Biochemist: A loop phenylalanine, flanked by proline and tyrosine, marks this site on riboflavin kinase from Meyerozyma guilliermondii. The binder is a nanobody, and both chains are numbered sequentially.

The target: MTSRPETKIPDEITSPYPIIGAGTIESGFGRGSAELGIPTANIPVTSELNKLETGIYYGWCRLVPRNQECAAKQRSDGKKVYFNNGTKLADDELETFPMAMSIGWNPFYNNETKTAEVHIIHKFRENFYGADLRYAVMGHIRPELNYTTKEALIADINKDIEITKDALSKPSYEKYRTKI

The starting binder: QVQLVESGGGMVQPGGSLRLSCAASGFTFSKYAMAWVRRAPGKGPEWVSTINVGGNRTYYADSVKGRFTISRDNAKNTLYLQMNSLKPEDTALYYCARSASDDGLLSTRLIAYWGQGTQVTVSS

Modelled complex:
């Protein structure tokens, strides 16, 4: 796919959604997304998520702090990343937020398992590596695309964010905000 | 320093075939997804194809699906593009390209390093 297809969001939630799950946020490979100014959080791919076709999805999520010992850990690129397990999250950062989830094959892996990366549509004060993420995947936005400019990639990500906000404002989707 | 050197371009009649090669140096080739990008006269860059590090997953623009085949030889640090059933619309400068990053679903879909290109011209 060389151009962004038109996204149409049904007024009513359709099968197989919602897909509800949870996962602990990993120190994955988010280096590239931070350089774009659009941070993502890596979560484990469950059997339910692995059934989804590759692409960009919209949904609800919230962070849950974990009662685990905080530690600095070394990421695969050598950078130290502090795992605060979400203990620095303020009360207003624990609410349910819109999310855009990417599910796909990272081209830098020769592996058998998809990856899942989540952009939570909220500005956080600090990182939250090691926090639990609870989520409901509510629908599909688009397939994966490839980009030759940073500006084109960022523009499409911003469109994904706007589609996510608009879709989740519909009554059939909004009512799931409280189900996770 | 990243170096990408394309070869194999030329003139061909419509329906013909060409095989492009790209010699890579200055980085660990086997650790990076690789791509082909083209620039037609009067147009901006157009992504053509991507191949993952192991070569077992390939991706194509709709305009070239079924006609072009990307491949790589990690032992030789070489990327290939087999182009069959060429059309006048395929006329372009073809670049060997490396992704911006070695991680992240979003950043690996961004092309950041380019060679000088090899010209492909399809005309009767």

Structural biologist: Every structure and binding change here is a computational prediction, not a measurement.

Biochemist: The first candidate has threonine in place of Tyr32 in CDR1 and valine in place of Ser101 in CDR3. Both originals graze target Phe108, the serine also Arg31 and Gly32. Your verdict: help, hindrance or neither?

Structural biologist: A predicted hindrance. No reliable pose emerges, so contacts cannot explain it.

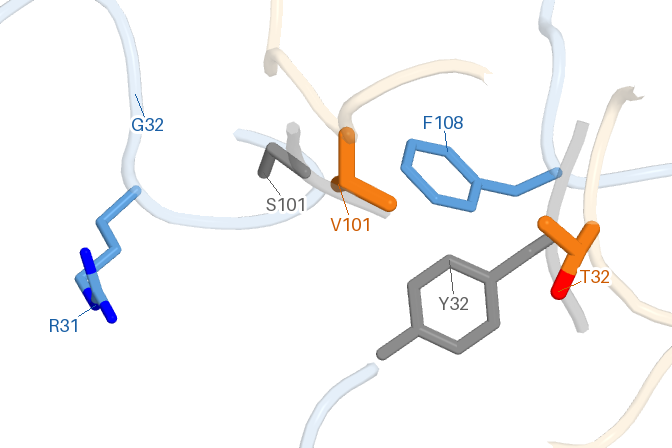
Thr32 and Val101 appear in orange, the old side chains in gray, and target Arg31, Gly32 and Phe108 in blue. These views use one predicted model apiece and draw its polar contacts as dashes; only those that persist from model to model count as bonds in the text.

Biochemist: Does lysine in place of CDR3's Ser107, which rests against target Gly32, make the binder less effective?

Structural biologist: Yes, far less, the model predicts. The binder's placement is uncertain, but a long, charged side chain may not fit there.

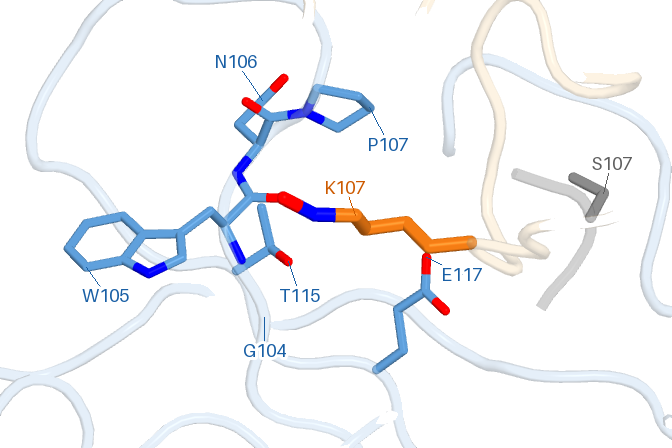
Lysine replaces Ser107 near target Trp105, Asn106 and Glu117, with the old binder overlaid on the new pose.

Biochemist: Rate isoleucine in place of CDR2's Val53, with phenylalanine in place of CDR3's Leu105. The valine meets target Pro107, Phe108 and Tyr109; the leucine meets target Ser102, Gly104 and Glu117.

Structural biologist: It hurts predicted binding. Added bulk could be responsible, though there is no dependable pose to inspect.

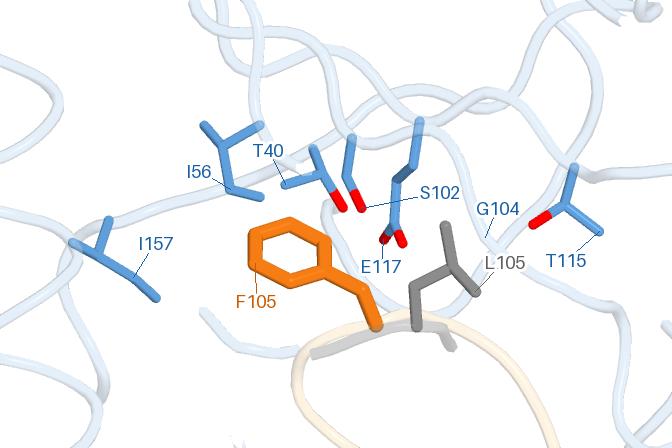
Phenylalanine replaces Leu105 near target Ser102, Gly104 and Glu117.

Biochemist: CDR3's Asp102 forms a salt bridge with target Arg31 and touches Phe108. Your verdict on glycine in its place?

Structural biologist: A predicted help, making this the template for further replacements. Glycine only brushes target Gly32 and Phe108, but binder Asp103 gains hydrogen bonds to target Asn106 and Tyr109. Backbone freedom may let the loop settle, outweighing the lost bridge.

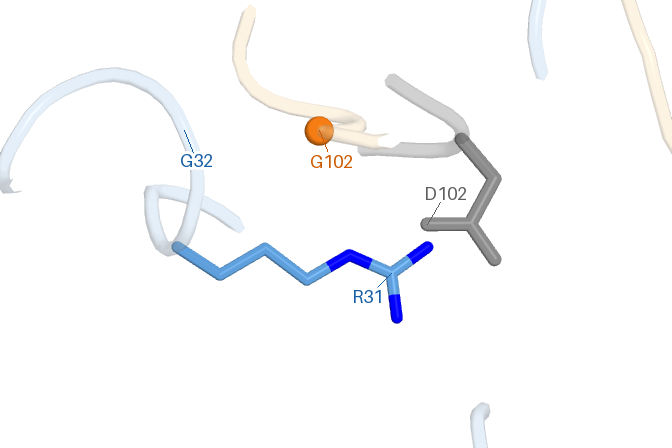
Glycine replaces Asp102 near target Arg31 and Gly32, with the old binder overlaid on the new pose.

Biochemist: Take leucine in place of Val53, with tyrosine in place of CDR3's Thr108. Both originals contact target Pro107, the valine also Phe108 and Tyr109. Is the binder less effective?

Structural biologist: No, more effective by prediction, and both replacements stay. Leucine lies against target Pro107 and Phe108, tyrosine against Pro107, and binder Asn56 reaches target Asn110, although those new Asp103 bonds disappear. The pair may cover this nonpolar patch better.

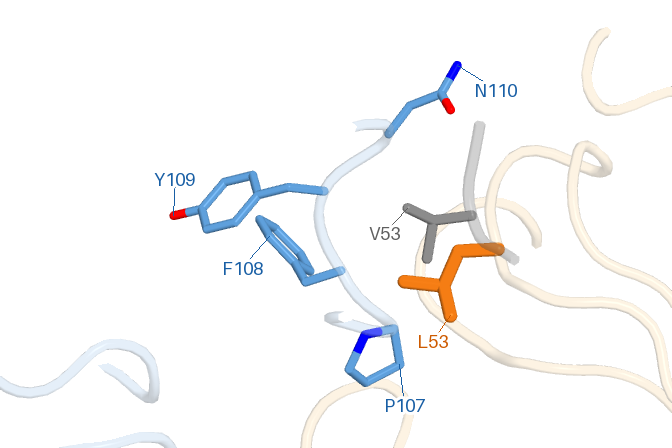
Leucine replaces Val53 beside target Pro107, Phe108, Tyr109 and Asn110.

Biochemist: In CDR3, Leu106 touches target Ile157, while Leu110 nestles among target Tyr147, Thr149, Lys150 and Leu153. Rate arginine in place of Leu106 with isoleucine in place of Leu110.

Structural biologist: It hurts in the model. Arginine hydrogen-bonds to the target backbone at Ser33 and Ile38, but isoleucine loses Tyr147. Burying a charge or loosening the packing could be the cost.

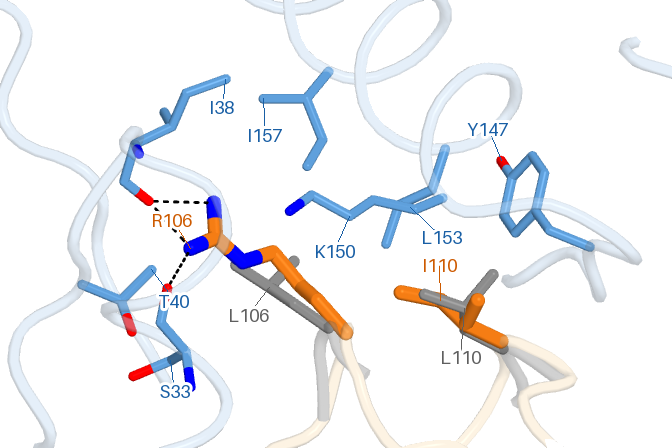
Arg106 and Ile110 replace leucines near target Ser33, Ile38, Tyr147 and Leu153.

Biochemist: Your verdict on arginine in place of Asp103 and asparagine in place of Leu105? The aspartate pairs with target Arg31 and touches Phe29 and Phe108; the leucine lies along target Ser102 to Gly104 and Glu117.

Structural biologist: A computed hindrance. Arginine bonds to target Ser76, and asparagine to target Ser102 and Thr115. These hydrogen bonds presumably cannot repay the lost salt bridge and hydrophobic packing.

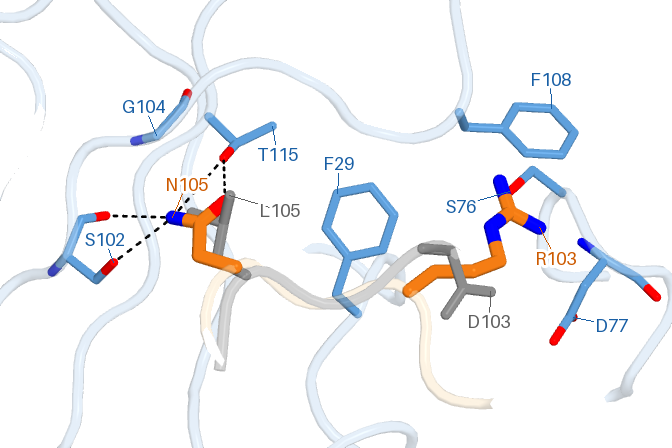
The Arg103 and Asn105 replacements appear with target Phe29, Ser76, Ser102 and Thr115.

Biochemist: CDR2's Asn56 hydrogen-bonds to target Asn110. CDR3's Ile111 touches target Thr148 and pairs backbones with Tyr147. Does isoleucine in place of Asn56, with tyrosine in place of Ile111, weaken binding?

Structural biologist: No, predicted binding improves, and this becomes the template. Isoleucine merely skims Asn110, while tyrosine keeps the backbone bond and adds packing and a hydrogen bond with target Asn146. That could explain the gain, but neither replacement is assessed alone.

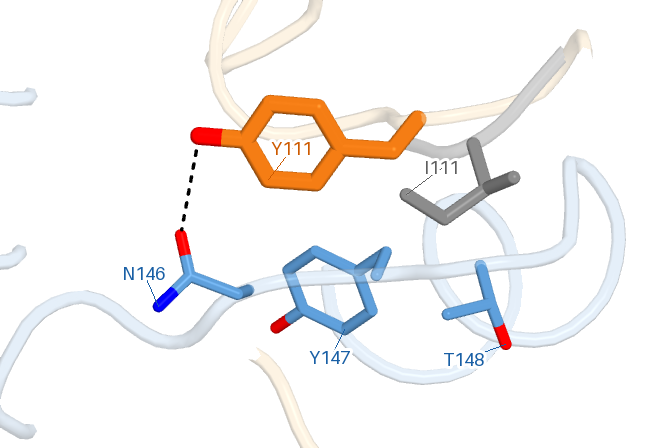
Tyrosine replaces Ile111 beside target Asn146, Tyr147 and Thr148.

Biochemist: Rate phenylalanine in place of CDR3's Ser99, which sits against target Phe108.

Structural biologist: It hurts predicted binding badly, leaving no trustworthy pose. The ring probably needs more room than serine occupies.

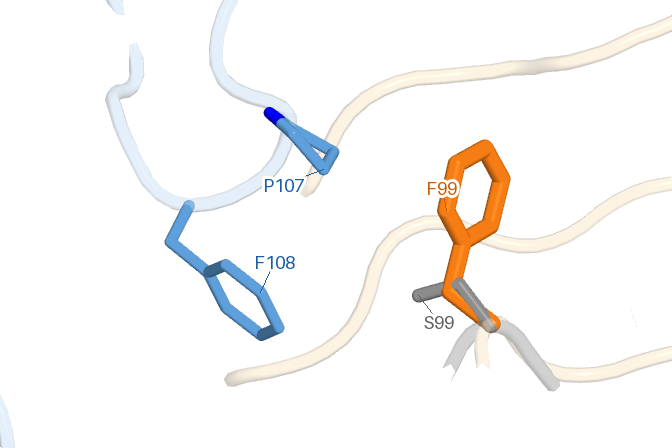
Phenylalanine replaces Ser99 near target Pro107 and Phe108.

Biochemist: The template's Leu106 now contacts target Ile56, Ser102, Glu144 and Leu153, its backbone bonding to Glu117. Is histidine in its place a help or a hindrance?

Structural biologist: A modelled hindrance. The binder shifts, with histidine meeting target Gly104 and Glu117 and bonding to Thr115, while binder Leu53 loses target Pro107 and Phe108. A polar ring seems less suited to leucine's partly greasy niche.

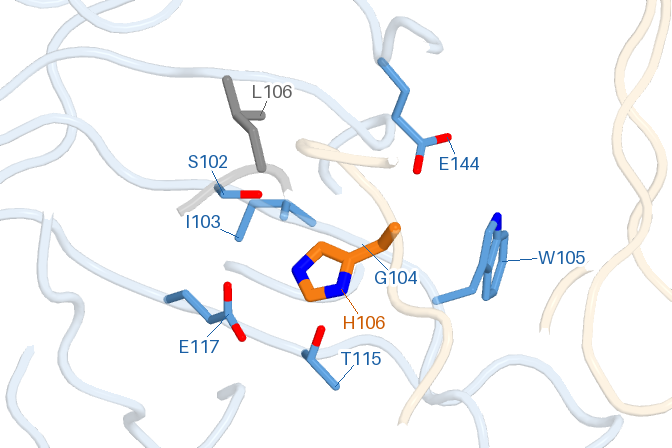
Histidine replaces Leu106 near target Gly104, Thr115 and Glu117, with the old binder overlaid on the new pose.

Biochemist: Consider alanine in place of that same Leu106, with isoleucine in place of Tyr111, which holds target Asn146 and Tyr147. Is this candidate less effective?

Structural biologist: Yes, far less by prediction, and its position is unresolved. Trimming both side chains may remove too much support.

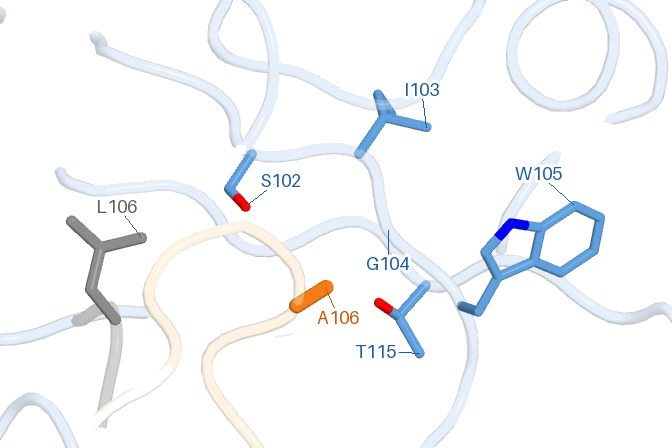
Alanine replaces Leu106 near target Ser102, Gly104 and Thr115, with the old binder overlaid on the new pose.

Biochemist: Rate alanine in place of Leu106 with threonine in place of Tyr108. That tyrosine covers target Asn106, Pro107 and Phe108 and hydrogen-bonds to Glu144.

Structural biologist: It hurts computed binding. The binder moves, alanine lying against target Glu117 and threonine against Leu153. Smaller side chains plausibly fail to fill the original spaces, though their separate effects are unknown.

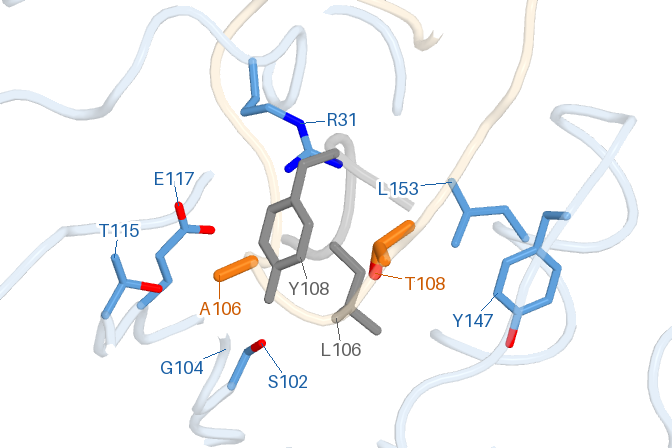
The Ala106 and Thr108 replacements appear with target Arg31, Ser102, Glu117 and Leu153.

Biochemist: Your verdict on tyrosine in place of CDR3's Gly104 and phenylalanine in place of Leu110? The glycine grazes target Ser33, Thr40 and Glu117; the leucine still sits by target Tyr147 and Leu153.

Structural biologist: A large predicted hindrance. Both rings find packing, adding target Gly32 and Thr148 respectively, but the binder is displaced and its Asn52 and Leu53 lose contacts at target Pro107 and Phe108. The bulk may pry CDR2 away.

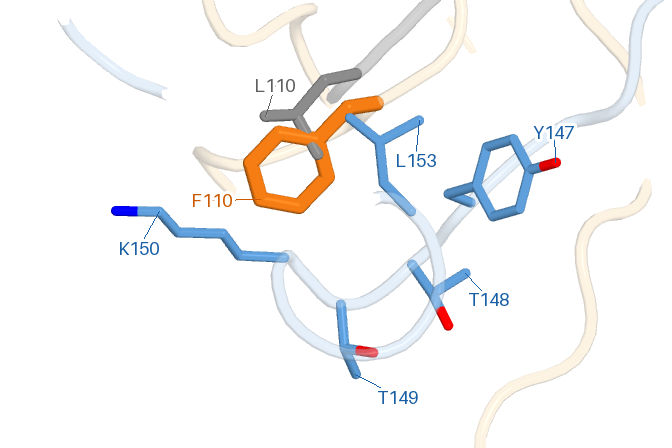
Phenylalanine replaces Leu110 among target Tyr147, Thr148, Lys150 and Leu153.

Biochemist: CDR1's Lys31 brushes target Phe29 and Phe108; binder Ser101 brushes target Arg31 and Phe108. Does tryptophan in place of Lys31, with valine in place of Ser101, weaken binding?

Structural biologist: Probably, though the prediction leaves doubt. Tryptophan reaches target Phe29 and Asp77, and valine Gly32, but the pose changes and binder Tyr108 leaves target Pro107. The new contacts may come at the expense of better ones.

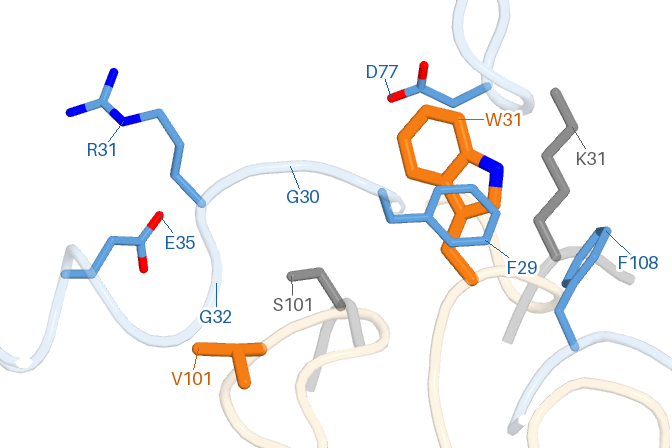
The Trp31 and Val101 replacements appear with target Phe29, Gly32 and Asp77.

Biochemist: Which candidate comes out best overall?

Structural biologist: The template carrying Leu53, Ile56, Gly102, Tyr108 and Tyr111. It is predicted to bind far better than the starting binder, with moderate certainty about its interface.

Its sequence: QVQLVESGGGMVQPGGSLRLSCAASGFTFSKYAMAWVRRAPGKGPEWVSTINLGGIRTYYADSVKGRFTISRDNAKNTLYLQMNSLKPEDTALYYCARSASGDGLLSYRLYAYWGQGTQVTVSS

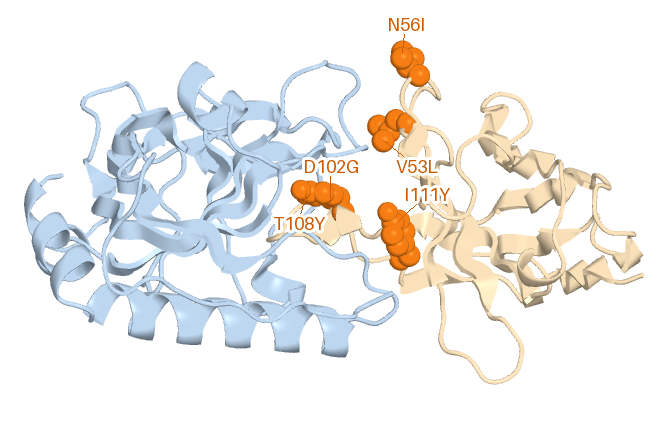
The final complex shows the target in pale blue, the binder in pale orange and the changed side chains as orange spheres.

Biochemist: So what does this target want from a binder?

Structural biologist: The predictions favor covering target Pro107 and Phe108 with nonpolar and aromatic side chains, here binder Leu53 and Tyr108. They favor leucines at binder positions 105, 106 and 110, packing around target Leu153 and Ile157. Complementary charges accompany this packing: binder Asp103 pairs with target Arg75 in the final model, and binder Arg109 with target Glu144. Binder Arg109 and Tyr111 also hold target Asn146 and the Tyr147 backbone.

Small residues are preferred at binder positions 99, 102 and 107, and possibly 101 and 104. The predictions discourage crowding those positions, making the leucines polar or smaller, and adding contacts that pull the binder off the target's Phe108 loop.